# Reading a minibinder interface, one side chain at a time

A phenylalanine projects from a strand of the target, a C4-dicarboxylate ABC transporter substrate-binding protein from Pseudomonadota, into a largely hydrophobic surface bordered by helices. A 94-residue minibinder is modelled against this site. Nothing here is measured in a laboratory: both the structures and the outcomes are computed.

Target: MLALPAVRPNVCFLGNIKKTTGLEGGKDFEAVDFGFDAAIQAFQDDKIDVIVLSTNFPSSAVSQFALTKKIRILDINTDKLSSGWPSWMSATVVEIPPDAYGDNQVNTTAVSTHGALVNFSARMDLDEEVVYQVTKAIWEHVDELHEAAAWMKDVISLDKALDFIPSRLHPGAERYYREIGMTIPEPTSYDF

Starting binder: ELRFYHSIFSFDPQAVLNIAKIFKFSDDELQQLIERLRKKGNAKAQAALILVQVIRILKKYKKLSPDSVALLRFSLNAAGDGDDDDFDFDFFFN

The phenylalanine is target F120. The binder's third helix lies across it and reaches target I138, L145, W151 and M152, while the binder's strand pairs with the backbone from target L117 to S121. Each candidate is built on, and compared with, the reference: the best design so far, initially the starting binder.

## 1. V54→I, N77→F

Binder V54, in the third helix, rests against target F120, I138 and L145. N77, on the strand, shares only backbone hydrogen bonding with target L117.

Bearing these substitutions, the binder is predicted to bind more strongly, and it becomes the reference. I54 keeps the same neighbours, while F77 preserves the backbone pairing and adds side-chain contact with target W88, L117, F164 and F192. Extra nonpolar burial probably helps, though neither substitution is tested alone.

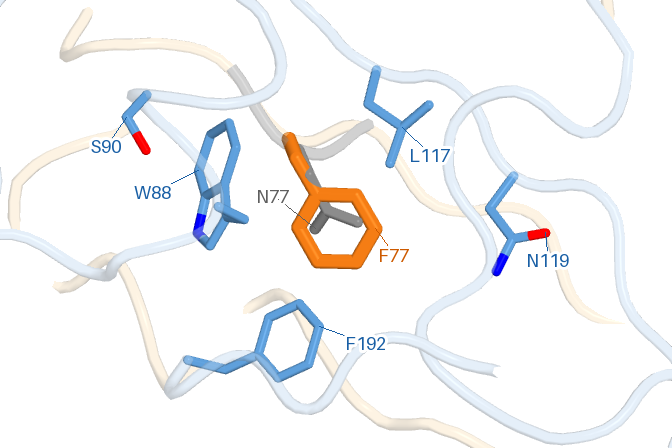
N77→F beside target W88, L117 and F192, with the old side chain gray, the new one orange and target residues blue. Each close-up shows one of several predicted models, with close polar atoms joined by dashes; only those that persist from model to model count as bonds in the text.

## 2. F9→I, I57→M, L64→E, F74→M

Binder F9 has no lasting contact, and loop residue L64 grazes target V134. Helical I57 meets target H141, E144 and L145; strand residue F74 covers target V118 and F120.

With these in place, the modelled target is engaged far worse. Both methionines keep their predecessors' partners, but E64 puts a carboxylate against target V134, and binder L71 loses its backbone bond to target R123. Charge on a greasy surface and the lost ring at 74 are plausible costs.

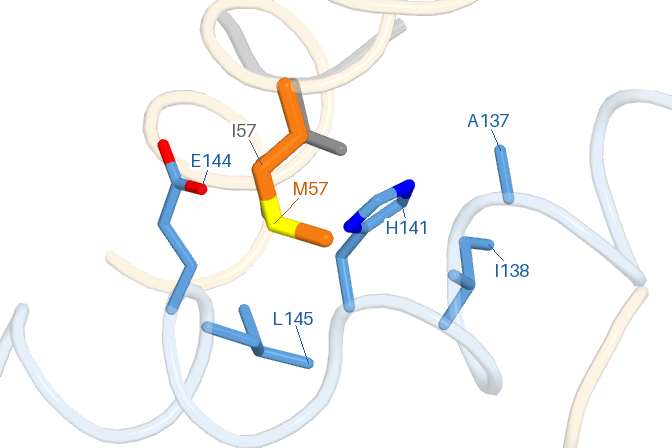
I57→M among target I138, H141, E144 and L145.

## 3. E1→M, L2→A, K62→F, F89→I

Binder E1 brushes target S121, A122 and S167. L2, F89 and K62, just past the third helix, make no regular contact.

This set is predicted to be favorable for binding and becomes the reference. Of the new residues, only F62 holds contact, lying against target Q133 and V134. The binder also settles differently, bringing F9 onto target F192. Wider hydrophobic coverage is a likely explanation, but the credit belongs to the set.

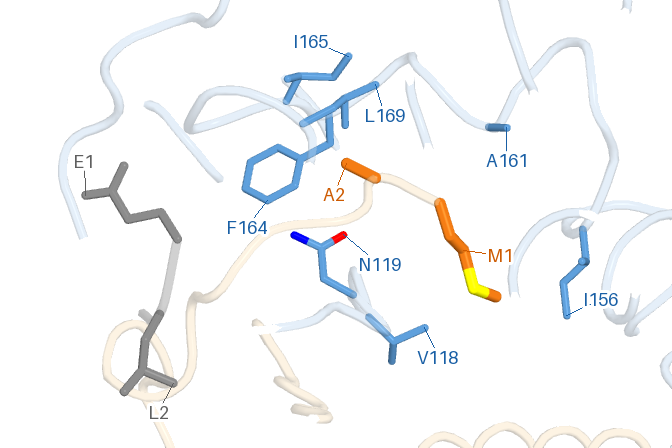
E1→M and L2→A near target V118, N119 and F164, with the old binder overlaid on the new pose.

## 4. F9→L, L49→Y, L51→K, R73→E

Binder F9 touches target F192. In the third helix, L49 meets target A148 and M152, and L51 meets target F120. Strand residue R73 pairs with target S121, close to the like-charged target R123.

Following these substitutions, the predicted complex is far less stable. E73 removes the charge repulsion and Y49 hydrogen-bonds to the target A148 backbone, but K51 leaves target F120, and binder R38 and Q53 lose hydrogen bonds. Putting lysine into the hydrophobic centre may outweigh the gains.

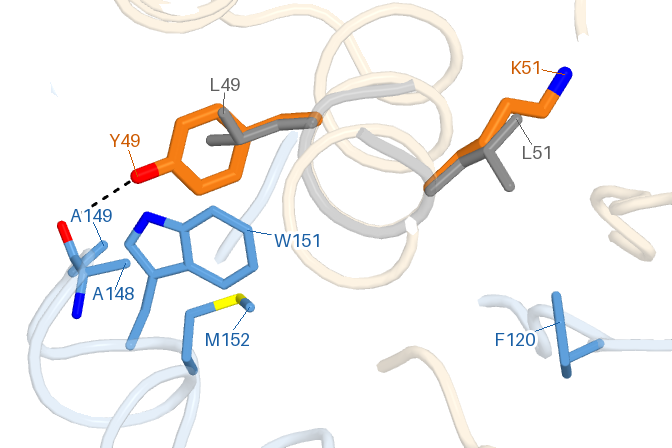
L49→Y and L51→K with target F120, A148, W151 and M152.

## 5. H6→D, F11→K, G41→E, D81→S

All four binder residues sit in loops. H6 is free, F11 touches target F192, G41 bonds through its backbone to target T55, and D81 bonds to target R8 and S54.

We'd expect binding about on par with the reference's, which stays. E41 adds hydrogen bonding to target S60, whereas S81 gives up the R8 salt bridge and K11 leaves the target. Gains and losses may cancel.

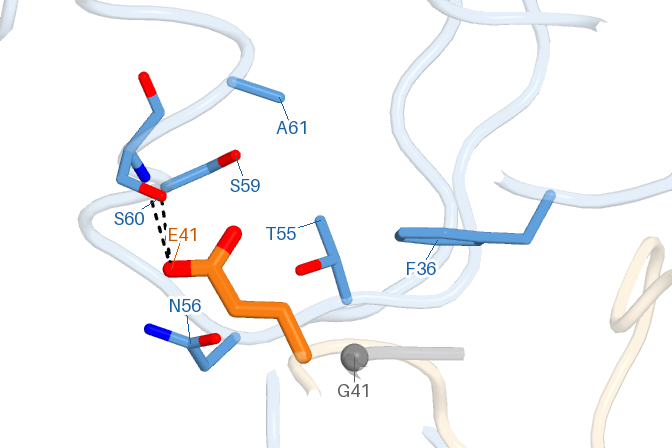
G41→E near target F36, T55 and S60.

## 6. F11→K, S68→Q

Binder F11 lies against target F192, and S68, in the fourth helix, skims target L126 and V130.

Judged against the reference, the computed hold is neither firmer nor looser. Q68 reaches target L126, while binder positions 9 and 11 both leave target F192, suggesting that those loop contacts contribute little.

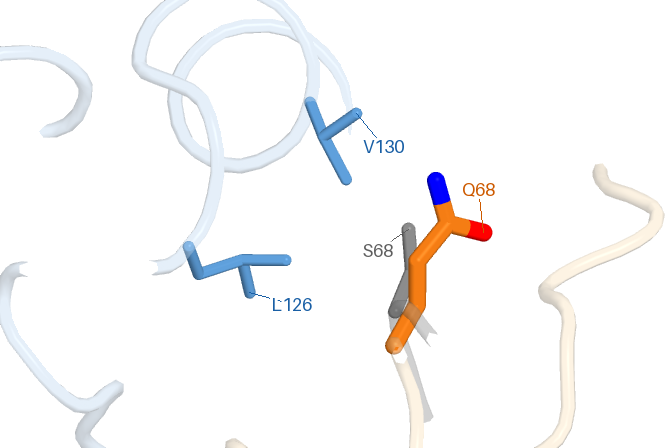
S68→Q beside target L126 and V130.

## 7. F11→Y, L76→F, F77→K, D83→Y

Binder F11 touches target F192, and F77 meets target W88, L117, F164 and F192. L76 lightly contacts target A116 through V118; D83 grazes target G35.

This candidate is predicted to bind with essentially unchanged strength. K77 retains the backbone pairing and target W88, F76 leans on target A116 and V118, and Y83 reaches target P9 and N10. Either these additions compensate, or the ring at 77 matters less than its contacts suggest.

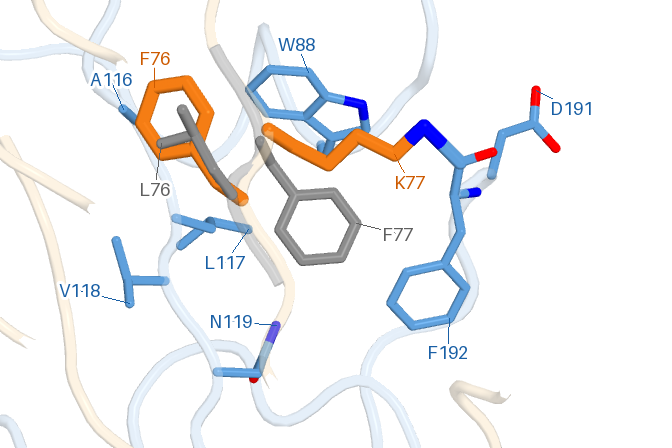
F77→K and L76→F with target W88, A116, L117, V118 and F192.

## 8. I34→R, I57→F, F62→Y, L76→R

Binder I34 skims target A148, and L76 skims the target strand. I57 meets target H141, E144 and L145, while F62 covers target Q133 and V134.

With these in place, the target is engaged worse in the model. R34 and Y62 keep similar contacts, but F57 trades target E144 and L145 for A137 and I138, and R76 lies against nonpolar target V118. Disturbed helix seating or a poorly placed charge could be responsible.

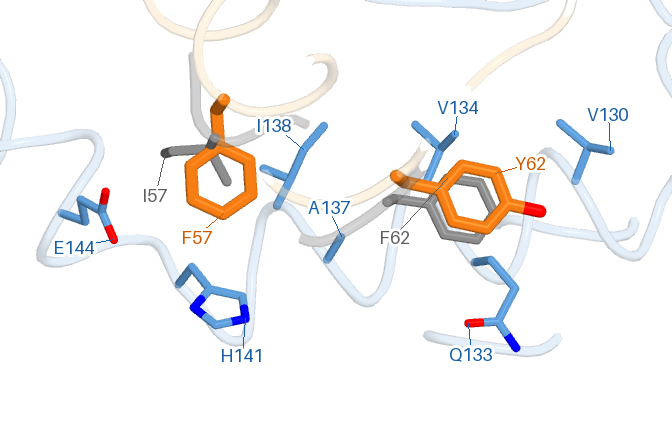
I57→F and F62→Y near target Q133, V134, A137, I138 and H141.

## 9. F4→A, F9→N, R38→Q, F62→L

Binder F4 is free, F9 touches target F192, R38 hydrogen-bonds to the target A148 backbone, and F62 covers target Q133 and V134.

Together the substitutions are predicted to be neutral for binding. A4 finds target I48 and N9 disengages. Q38 keeps the hydrogen bond, and L62 covers the same patch plus target A137, so position 62 apparently need not be aromatic.

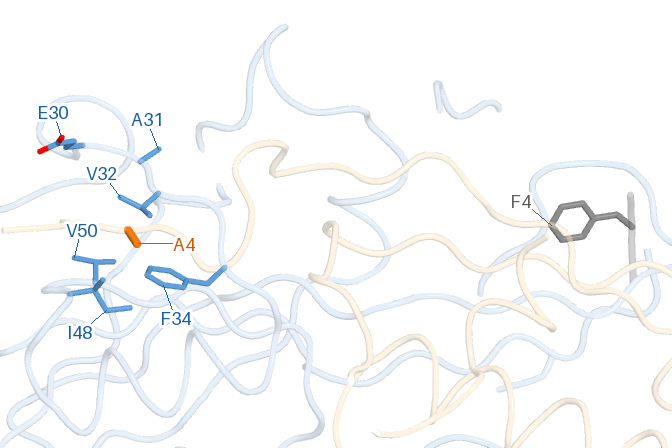
F4→A near target V32, F34 and I48, with the old binder overlaid on the new pose.

## 10. F4→T, F11→K

In the binder's N-terminal loop, F4 has no lasting partner and F11 touches target F192.

Following these substitutions, the modelled complex is about equally stable. Neither new residue holds the target, and other contacts persist, so both rings look dispensable.

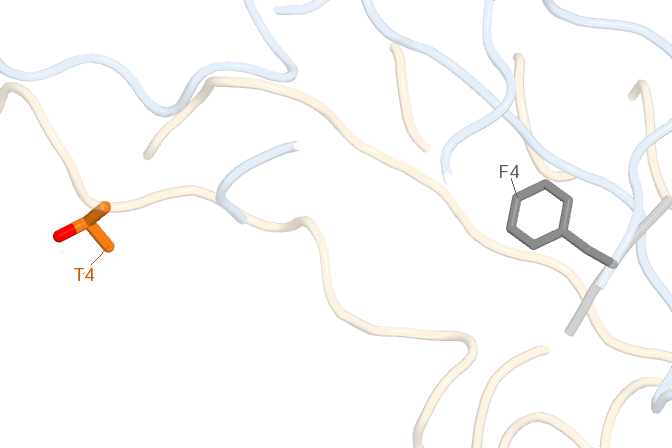
F4→T, with the old binder overlaid on the new pose and no target residue near enough to draw.

## 11. R3→E, F9→K, G41→E, L71→S

Binder R3 is free, F9 touches target F192, and G41 bonds to target T55. L71, just before the strand, meets target R123, D125 and L126.

We'd expect binding comparable to the reference's. E41 again reaches target S60, and S71 loses target D125 but retains backbone bonding to R123. The main chain probably matters most at 71.

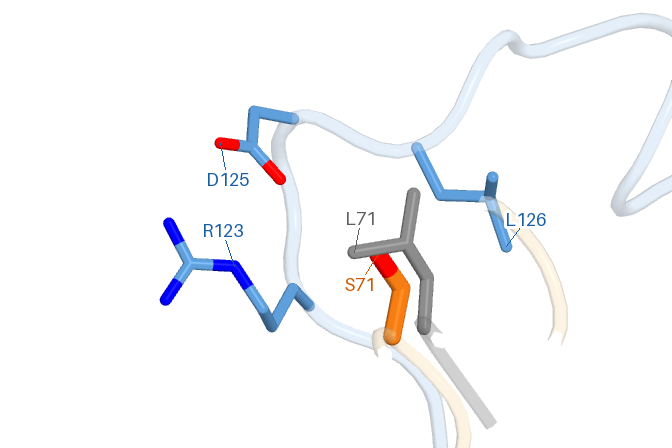
L71→S beside target R123, D125 and L126.

## 12. F4→T, N42→S, L71→A, A79→D

Binder F4 is free, N42 touches target F36, and L71 meets target R123, D125 and L126. Loop residue A79 contacts target C12 and bonds to S54.

The predicted hold is much the same as the reference's. S42 keeps target F36, and A71 keeps its backbone bond. D79 adds a hydrogen bond to target N10, perhaps worth little because water offers the same.

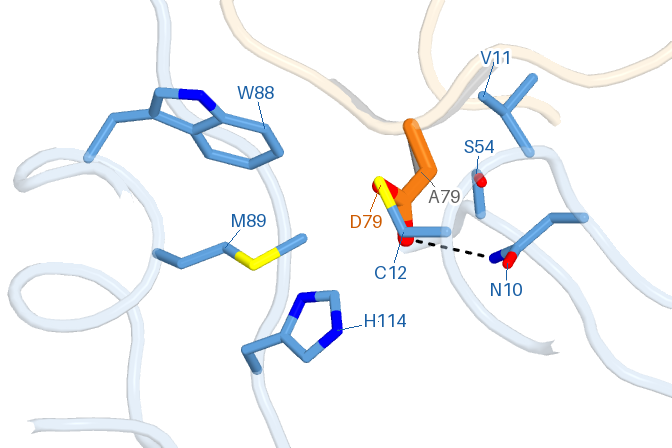
A79→D among target N10, C12, S54 and H114.

## 13. F9→W, L49→M, D81→E, D83→N

Binder F9 touches target F192, L49 meets target A148 and M152, D81 bonds to target R8 and S54, and D83 grazes target G35.

Bearing these substitutions, the binder shows about the same predicted affinity. W9 moves to target W88 and N83 disengages. M49 stays on target M152 and adds W151, while E81 retains the salt bridge. Conserved chemistry likely explains the tolerance.

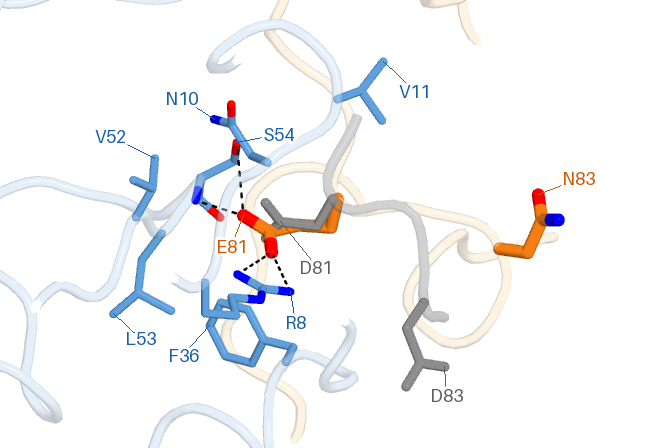
D81→E and D83→N near target R8, F36 and S54.

## 14. I34→V, K40→G

In the binder's second helix, I34 brushes target A148 and K40 forms a salt bridge with target D37.

The modelled target is engaged about as well as by the reference. Both contacts disappear, suggesting that this salt bridge adds little.

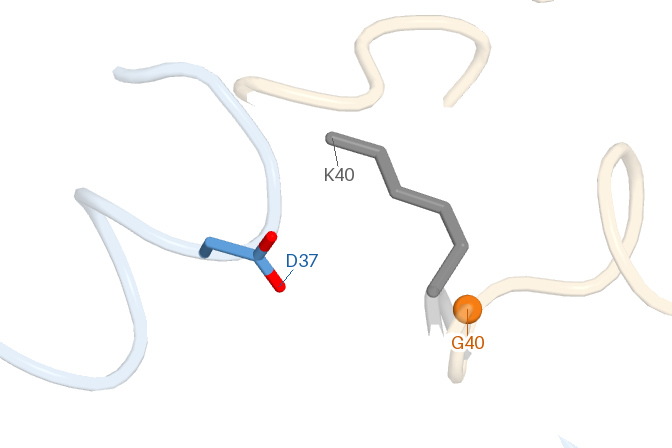
K40→G beside target D37.

## 15. A47→K, A78→V

Binder A47, in the third helix, lightly touches target V118. A78, just past the strand, skims target W88 and A116.

The pair is predicted to be unfavorable for binding. K47 presses on target V118 and V78 on A116. The binder shifts, F77 loses target F164 and F192, and A79 loses its bond to target S54. These spaces may suit small side chains, and lysine also brings charge to a nonpolar spot.

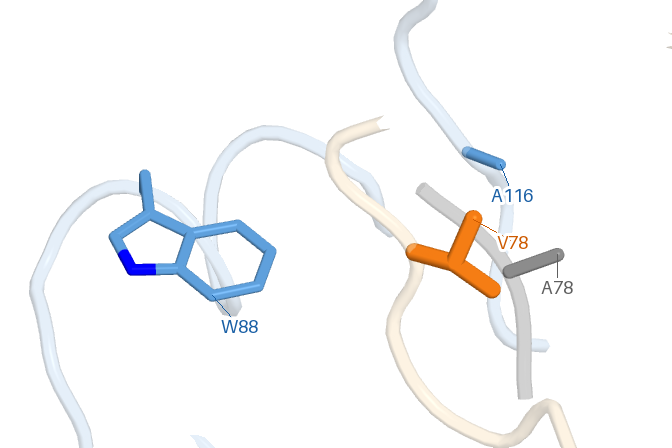
A78→V beside target W88 and A116.

## 16. Y5→F, I19→V

Neither binder Y5, in the N-terminal loop, nor I19, in the first helix, regularly contacts the target.

Following these substitutions, the computed complex is similarly stable. Both new residues also stay clear, as might be expected of conservative changes outside the interface.

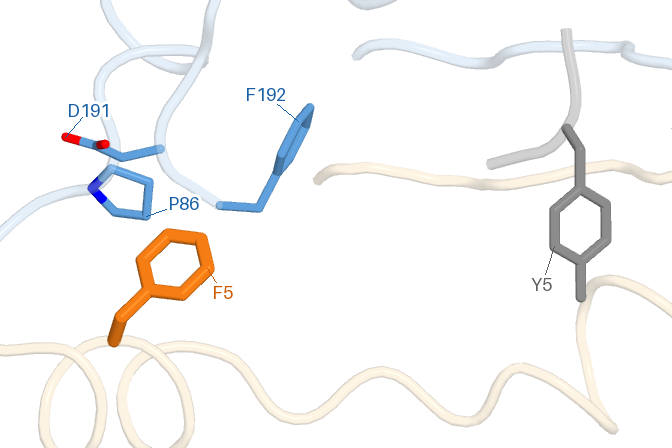
Y5→F near target P86, D191 and F192, with the old binder overlaid on the new pose.

## 17. R3→E, F4→R

Binder R3 and F4 lie near the N-terminus without lasting target partners.

We'd expect binding on par with the reference's. Neither replacement engages the target. Binder L51 and L58 lose contact with target F120 without evident cost, which the contacts do not explain.

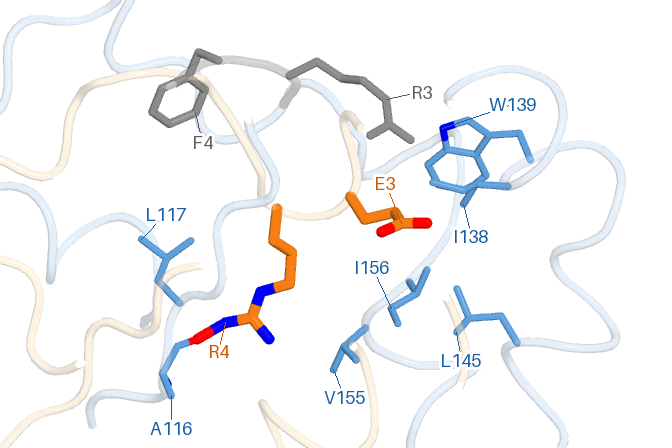
F4→R and R3→E with target L117, I138 and I156, and the old binder overlaid on the new pose.

## What this target wants

The best design overall is candidate 3, which carries E1→M, L2→A, V54→I, K62→F, N77→F and F89→I and has a confidently predicted interface.

Final binder: MARFYHSIFSFDPQAVLNIAKIFKFSDDELQQLIERLRKKGNAKAQAALILVQIIRILKKYFKLSPDSVALLRFSLFAAGDGDDDDFDIDFFFN

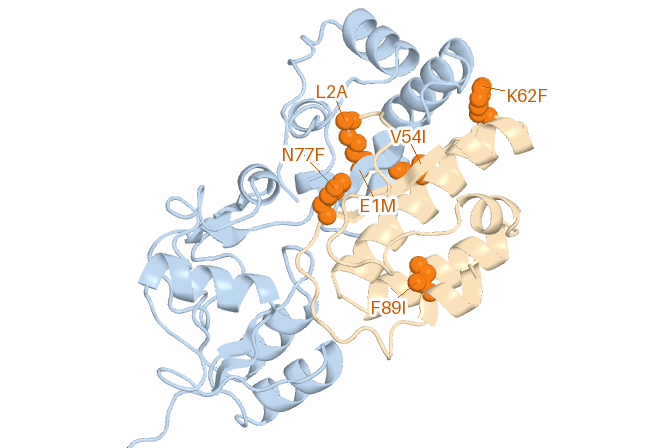
The final complex, with the target pale blue, the binder pale orange and side chains that differ from the start as orange spheres.

The predictions favor a hydrophobic helix face beside a paired strand. Binder I50, L51, I54, I57, L58 and F74 cover the surface around target V118, F120, I138 and L145. Backbone bonds from binder 71, 73, 75 and 77 align the strand, and Q46, Q53, K60 and Y61 supply polar contacts to target W151 and E144.

The improved designs add nonpolar bulk at binder 54, 62 and 77, although leucine serves at 62 and lysine at 77 is tolerated alongside other changes. The N-terminal loop and positions 40, 41, 71 and 81 are permissive.

The predictions disfavor candidates with charge at binder 47, 51, 64 or 76, replacement of I57 or F74, or enlargement of the alanines at 47 and 78. Because these substitutions come in groups, each is a suspect rather than a proven cause.